The target is a flavodoxin domain-containing protein from Corynebacterium. The site combines a partly hydrophobic loop with neighbouring helices rich in charged side chains, and the binder is a 65-residue minibinder.

Target sequence: MTDIFYATLYGSTKQYADALAERLGVQAQEITKDSASLVDATSVDPIIVLSPIHGSFIRGAKFLNELGPEVVEKRKVCLAPVGIALDHVLEETDPAAVLLGDMADHVKRVYLPGRLNYSELAPDHHDIMETRVEKMKAKDERSENEEMMVETYDTDVDRVDLSRLDPIAEWVEG

Starting binder: DDEDEDDEEALEILEKAWQAALQILMKDDFDDEEIYEAVLDALIILEDLIGDHDEDGKKIFSAFF

Here is the predicted structure of the unmutated complex.
């Protein structure tokens, strides 16, 4: 049976996880401190982990490290980071690879566009984003991602696109 | 000159702090969400500071937005 795990902070990752679970006829499980001990280490069935990406950190990669290489290399594993950075930029740089280390070659990555509603950010998170965007505005030349961040600053942006789950569902079924 | 040497030393310190924050996030079991979020916030701030001082760091920090 396919296992779907997720972590979420503002809800866009849960939205993806629930949609994928419905499509595959399973239930999504929120990651807790006990989740790794519940994974069937004797199975070869898929594991899908969806989580936010914040800066260089991916909570789902931490979970896969907790499972360890014996499980990850045996099961059919996909990690889907969800974030506000442009997904084609994340696909080129593949930040999950550093966090996964030697396991990276055994884990499929699918980077998903997320949601950032500045109106819903906690004050500390808003302050961090304000500082980041102010620095981006001060640069003579900005990357494509930085231009997007400047243009969308202090607005509510929802780039969730459930059709982006198609490669994951096809990979499970194919 | 002295200014370039101080920038290189500062960058090295920031990179060590960044690596420590990331290791804490990856390895520690946080029961207290406030502490977890504080470490995550610190990681992001450190990444911004490193990007400001490292010409090659653009590759690293374009991945982290």
């Amino acid at each position: 049976m396919t296992d779907i795990f997720y972590a979420t902070l503002y809800g866009s990752t849960k939205q993806y996880a629930d949609a994928l679970a419905e499509r595959l006829g399973v239930q999504a499980q929120e990651i807790t401190k006990d989740s790794a001990s519940l994974v069937d280490a004797t199975s070869v069935d898929p594991i899908i982990v969806l989580s936010p990406i914040h800066g260089s950190f991916i909570r789902g990669a931490k979970f896969l490290n907790e499972l360890g290489p014996e499980v990850v290399e045996k099961r059919k594993v996909c990690l889907a980071p969800v974030g506000i950075a442009l997904d084609h930029v994340l696909e080129e740089t593949d930040p999950a690879a550093v966090l996964l280390g030697d396991m990276a070659d055994h884990v499929k990555r699918v980077y998903l566009p997320g949601r950032l509603n500045y109106s819903e950010l906690a004050p500390d998170h808003h302050d961090i984003m304000e500082t980041r965007v102010e620095k981006m505005k001060a640069k003579d030349e900005r990357s494509e991602n930085e231009e997007m961040m400047v243009e969308t600053y202090d607005t509510d942006v929802d780039r969730v696109d459930l059709s982006r789950l198609d490669p994951i569902a096809e990979w499970v079924e194919g | 000159d002295d200014e370039d040497e101080d920038d290189e030393e500062a960058l090295e310190i920031l990179e060590k702090a960044w690596q420590a924050a990331l290791q804490i996030l990856m390895k520690d079991d946080f029961d207290d969400e406030e502490i977890y979020e504080a470490v995550l916030d610190a990681l992001i701030i450190l990444e911004d500071l490193i990007g400001d001082h490292d010409e090659d760091g653009k590759k690293i920090f374009s991945a982290f937005f």

Residues written like F57 are the target's, while numbered positions are the binder's. Initially, the binder's first helix lies against F57, K62 and L99, and its second runs from H54, S56 and F57 to I128, R132 and K135. All structures and effects here are computed, not measured, with each effect judged by comparing modelled interfaces. Each trial modifies the best design so far, the incumbent.

What happens with L to D at position 25 and L to I at position 40? Both leucines rest on F57; the first also makes a backbone hydrogen bond to K62, and the second meets H54. Predicted binding is far weaker, and no reliable pose emerges. A charge against an aromatic ring is a plausible cause, but the changes cannot be separated.

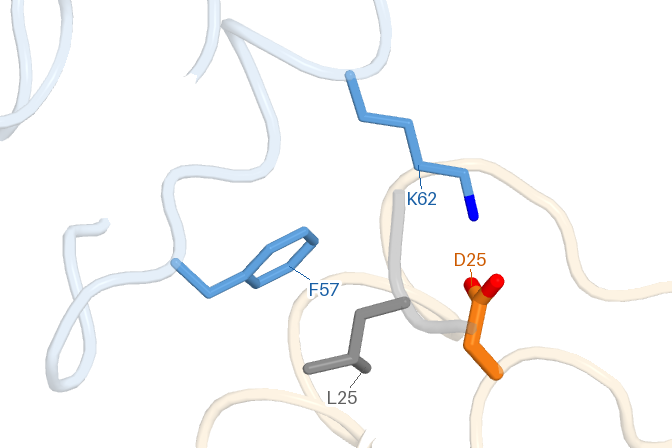
L to D at position 25 near F57 and K62, overlaid on the earlier pose, with the old side chain gray, the new orange and target residues blue. In every panel, a dashed line is a polar contact in that particular model; some don't hold up in repeat predictions, and the text doesn't count them.

How about D to T at position 41? The aspartate hydrogen-bonds to H125 and leans on I128, but lies near the negative D124. The variant ranks about level. Threonine only grazes I128, and position 44 loses H54, so relief from repulsion may offset lost contacts.

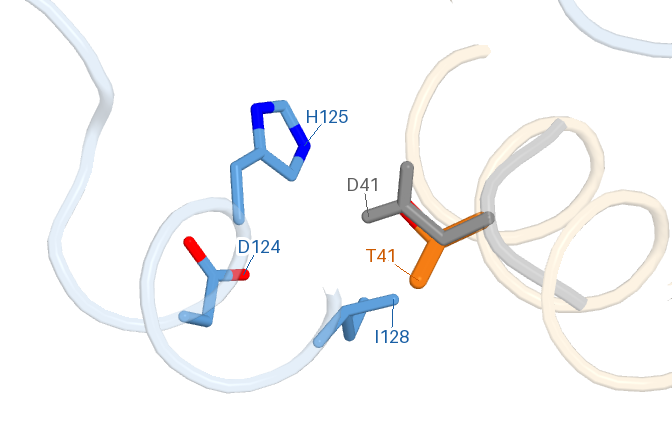
D to T at position 41, with D124, H125 and I128.

What does L to D at position 22 do? This first-helix leucine sits against F57 and L99. The change is expected to reduce affinity sharply, and the model cannot place the binder with confidence. Burying a carboxylate in this hydrophobic patch probably costs too much lost hydration.

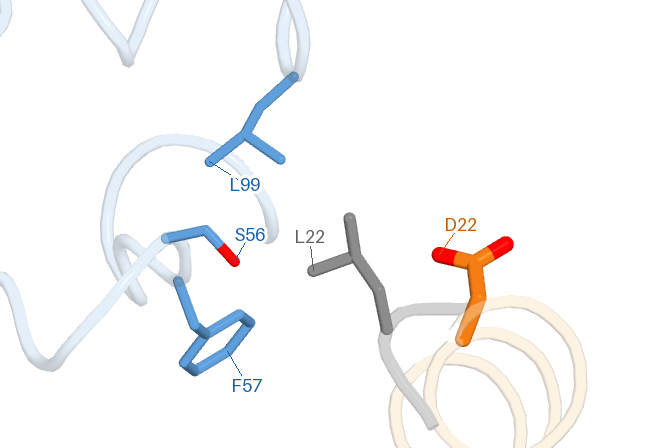
L to D at position 22, overlaid on the earlier pose beside S56, F57 and L99.

Where do L to V at position 25 and D to E at position 29 lead? The leucine contacts F57 and K62, while the loop aspartate has no steady partner. The pair ranks lower. Valine keeps the leucine's contacts, glutamate brushes K33, and position 52 stops packing against K135. Neither change can be singled out.

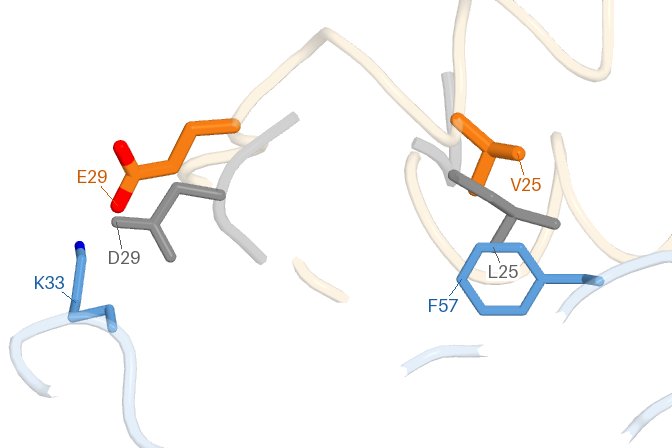
L to V at position 25 and D to E at position 29, with K33 and F57.

What follows from L to K at position 43? This second-helix leucine only skims H54, S56 and F57. Predicted binding falls steeply, with no dependable pose. The leucine may support the binder's own fold, or lysine may bring charge too near F57.

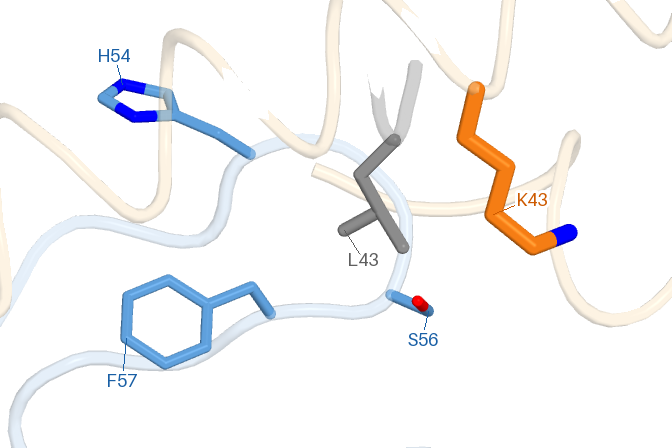
L to K at position 43, overlaid on the earlier pose beside H54, S56 and F57.

And D to N at position 48? The aspartate, on the second helix, lies against R132 in a salt bridge. The change is predicted to boost binding and joins the incumbent. Asparagine still meets R132, now through a hydrogen bond, and adds one to the backbone of I128. Its amide can donate hydrogen bonds, which may compensate for the lost charge.

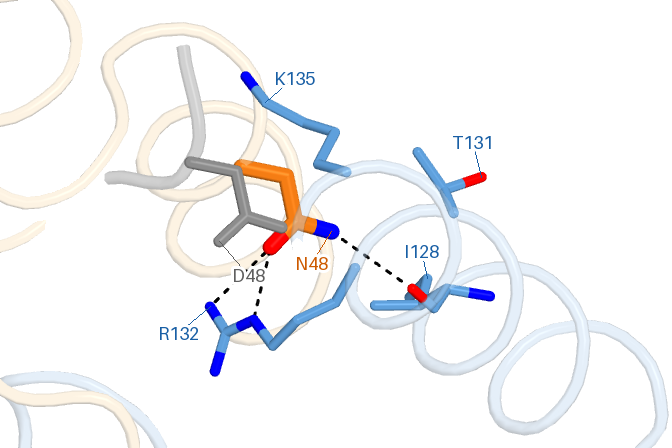
D to N at position 48, with I128, T131, R132 and K135.

What comes of M to Q at position 26 with N to T at position 48? The methionine nestles among F57, A61, K62 and L99, and the asparagine bonds to I128 and R132. The variant ranks far lower, and its pose is uncertain. Glutamine may be too polar for that patch, or threonine too short for those bonds.

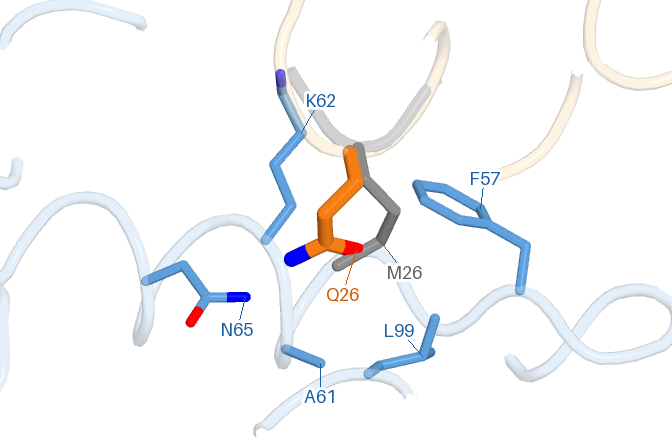
M to Q at position 26, with F57, A61, K62, N65 and L99.

How does L to H at position 40 fare alongside D to T at position 41? The leucine covers H54 and F57, and the aspartate meets H125 and I128. Predicted binding is much weaker. Histidine keeps both neighbours and even bonds to the H54 backbone, while threonine makes only glancing contact. Since threonine alone was neutral in an earlier design, suspicion falls on the more polar ring at position 40.

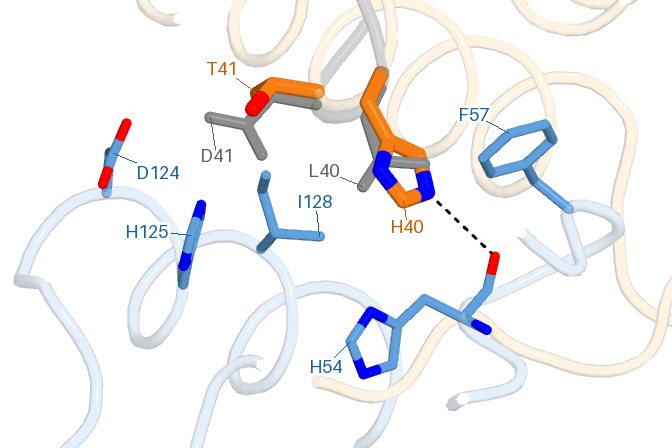
L to H at position 40 and D to T at position 41, with H54, F57, D124, H125 and I128.

What about A to Y at position 63, in the binder's C-terminal tail? The alanine lightly touches I53, H54 and A85. Expected affinity is essentially unchanged. Tyrosine merely brushes I84, so its ring apparently finds little to grip.

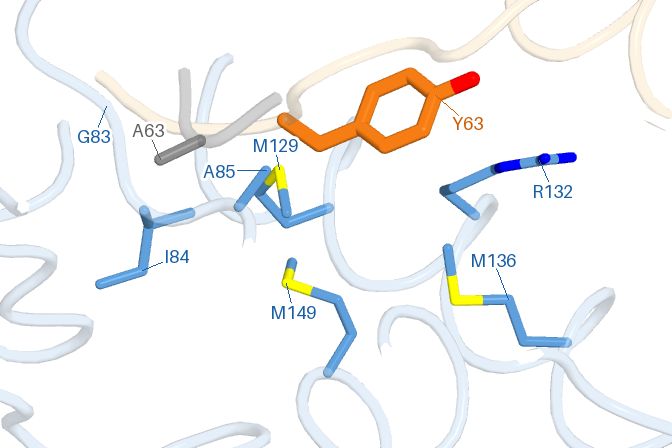
A to Y at position 63, with G83, I84, A85 and M129 among its neighbours.

What is the effect of F to P at position 65? This terminal phenylalanine rests on H125. The variant ranks higher and becomes the incumbent. Proline settles against P52, V82 and G83, while positions 22, 43 and 60 gain packing on S56, F57 and V89 respectively. Position 48 loses its hydrogen bond to R132. The compact, rigid ring may help seat the tail.

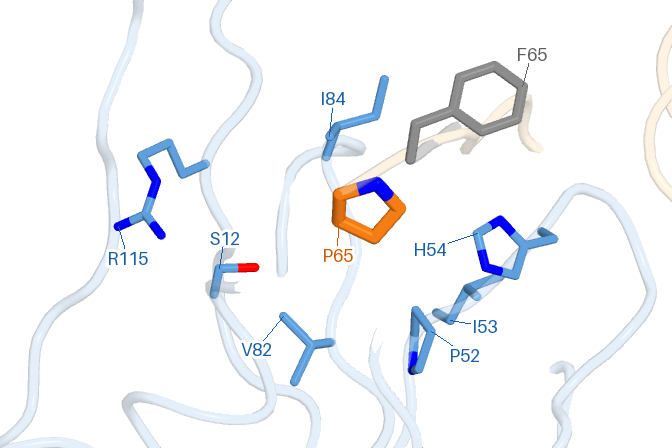
F to P at position 65, with P52, I53, H54, V82 and I84 among its neighbours.

Suppose we make D to N at position 31 and F to M at position 61? The loop aspartate forms a salt bridge with K33, and the phenylalanine lies among M129, R132, M136 and M149. Together they are predicted to diminish binding greatly. Asparagine scarcely reaches K33, methionine shifts to graze S56 and P95, and packing on S56 and F57 thins elsewhere. Either lost anchor could be responsible.

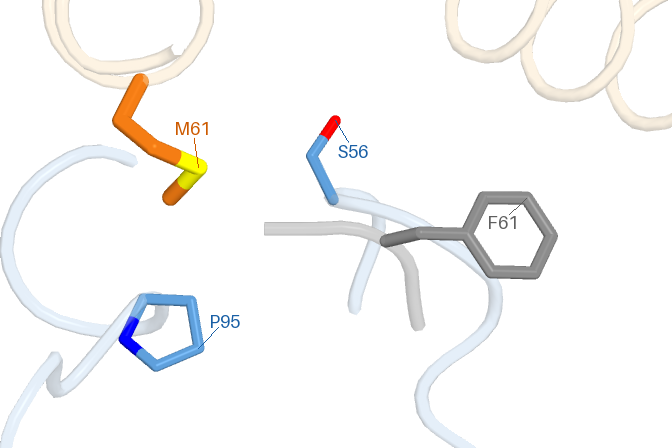
F to M at position 61 near S56 and P95, with the old binder overlaid on the new pose.

How do I to L at position 44 and G to I at position 51 play out? On the second helix, the isoleucine spans H54 and I128, and the glycine just reaches R132. The pair is expected to enhance affinity, and both are carried forward. The new residues keep the same contacts; position 48 gains T131, while position 61 loses M136 and M149. Contacts explain little here, though both replacements favour helix more than their predecessors.

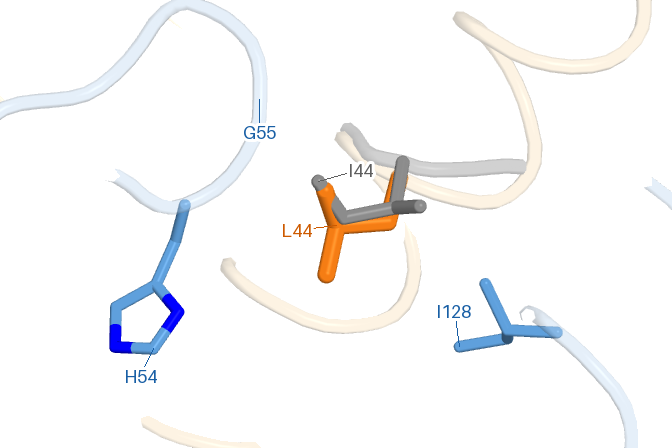
I to L at position 44, with H54, G55 and I128.

What does L to Q at position 22 bring? The leucine now packs against S56, F57 and L99. Predicted binding is weaker. Glutamine hydrogen-bonds to the side chain and backbone of S56 and keeps L99, but loses F57. As with aspartate, polarity seems a poor substitute for hydrophobic cover.

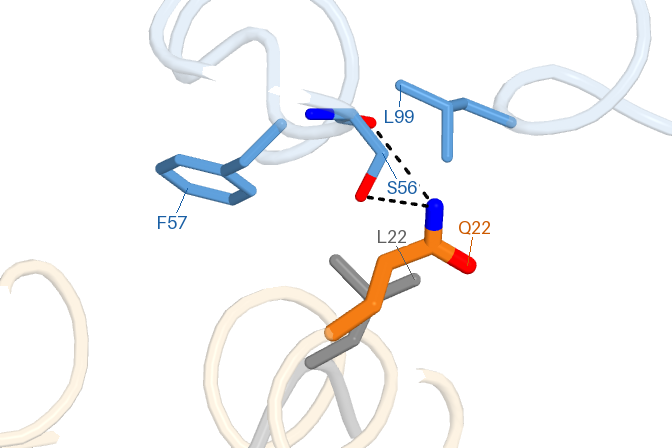
L to Q at position 22, with S56, F57 and L99.

And A to L at position 63? The alanine now sits loosely among I53, H54, G55, I84, L116 and M129. This design ranks much lower. Leucine reaches M129 and position 33 gains a salt bridge to R59, but position 64 loses its backbone bond to H54 and position 22 loses S56. The tail may be displaced, though size alone is no explanation, since tyrosine was tolerated in an earlier design.

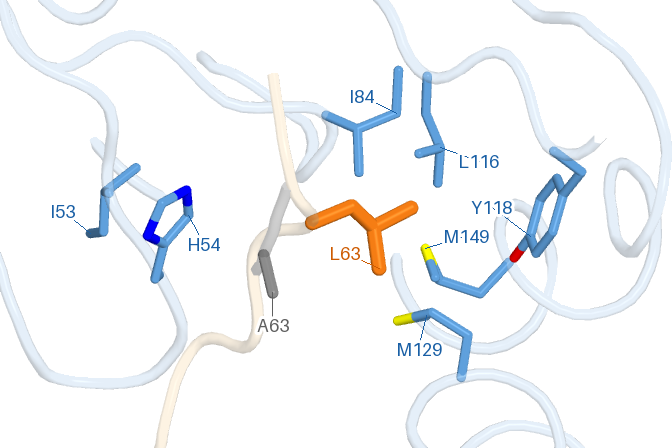
A to L at position 63, with I53, H54, I84, L116 and M129 among its neighbours.

What happens with K to R at position 58? This tail lysine has only a faint contact with T93. Predicted binding holds steady. Arginine keeps the charge and the faint contact. Position 61 trades R132 for A85, L90 and T93, while position 60 loses V89 and T93, apparently an even exchange.

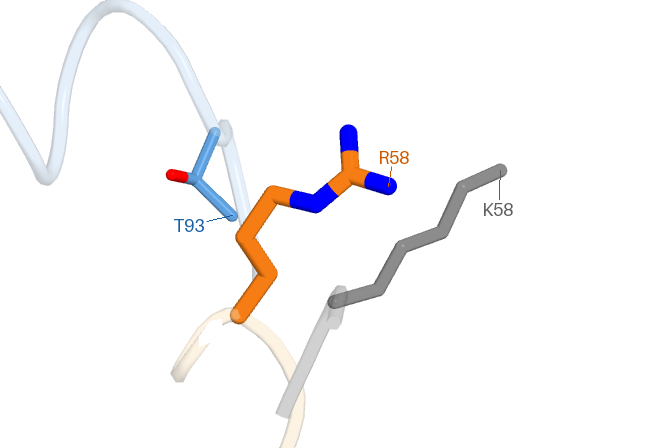
K to R at position 58, with T93.

What about N to D at position 48, restoring the original residue? The asparagine bonds to the I128 backbone and lies against T131 and R132. The two rank about equally, so asparagine stays. Aspartate gives up I128 but forms salt bridges with R132 and K135. Asparagine's earlier advantage therefore seems to depend on the surrounding design.

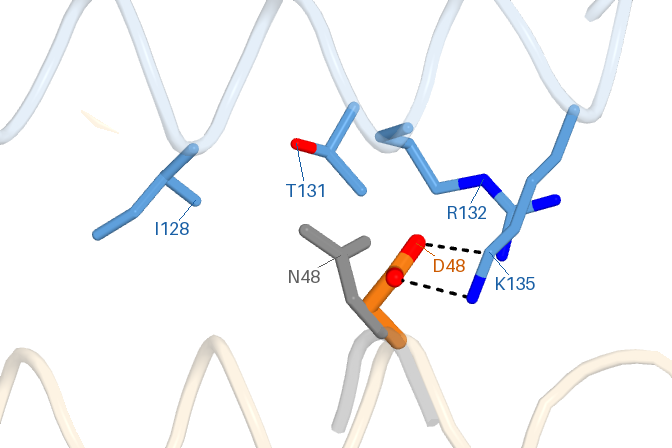
N to D at position 48, with I128, T131, R132 and K135.

What follows from F to N at position 64? The phenylalanine is surrounded by L9, Y10, L121, H125, I128 and M129, with its backbone bonded to H54. The change is predicted to diminish binding severely. Asparagine holds no steady contact, and positions 22 and 61 lose S56 and R132 respectively, though position 48 gains K135. A small amide probably cannot fill this largely hydrophobic pocket.

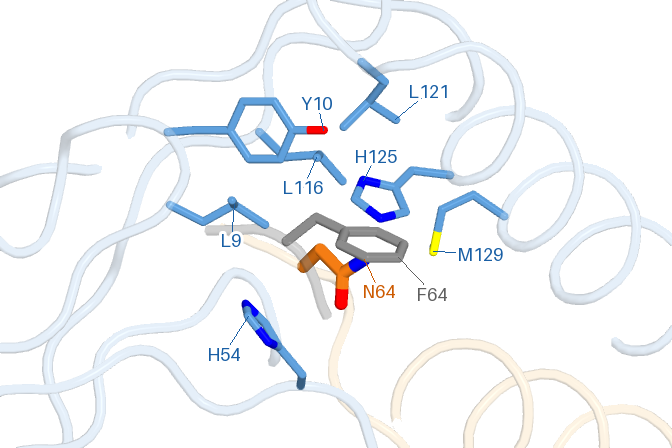
F to N at position 64, with L9, Y10, H54, L116, L121, H125 and M129.

The best design overall carries I to L at position 44, D to N at position 48, G to I at position 51 and F to P at position 65. It ranks far above the start, with a confidently predicted interface.

Final binder: DDEDEDDEEALEILEKAWQAALQILMKDDFDDEEIYEAVLDALLILENLIIDHDEDGKKIFSAFP

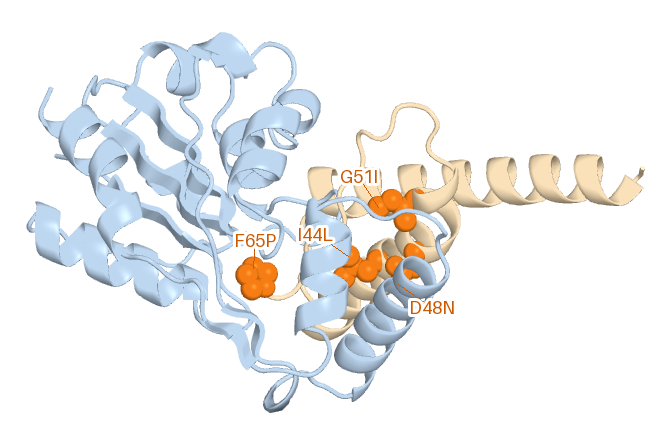
The final complex, with the target pale blue, the binder pale orange and side chains that differ from the start as orange spheres.

So what does this target want? The predictions favour hydrophobic cover around F57 and L99, with leucine at position 22 and, on less direct evidence, leucines at 25 and 40 and methionine at 26. Leucine is also preferred to lysine at 43. Along the second helix, they favour leucine at 44 paired with isoleucine at 51, and asparagine or aspartate at 48, facing R132. Glutamate at 47 hydrogen-bonds to S56 in both the starting and final models, though it is untested.

In the tail, they favour phenylalanine at 64 in the pocket by L9, Y10 and M129, and proline at 65 against P52 and V82. Phenylalanine at 61 and aspartate at 31 are worth keeping, though they are tested only together. The predictions argue against leucine at 63 and against charged or polar side chains at the hydrophobic anchors, even when these bring new hydrogen bonds.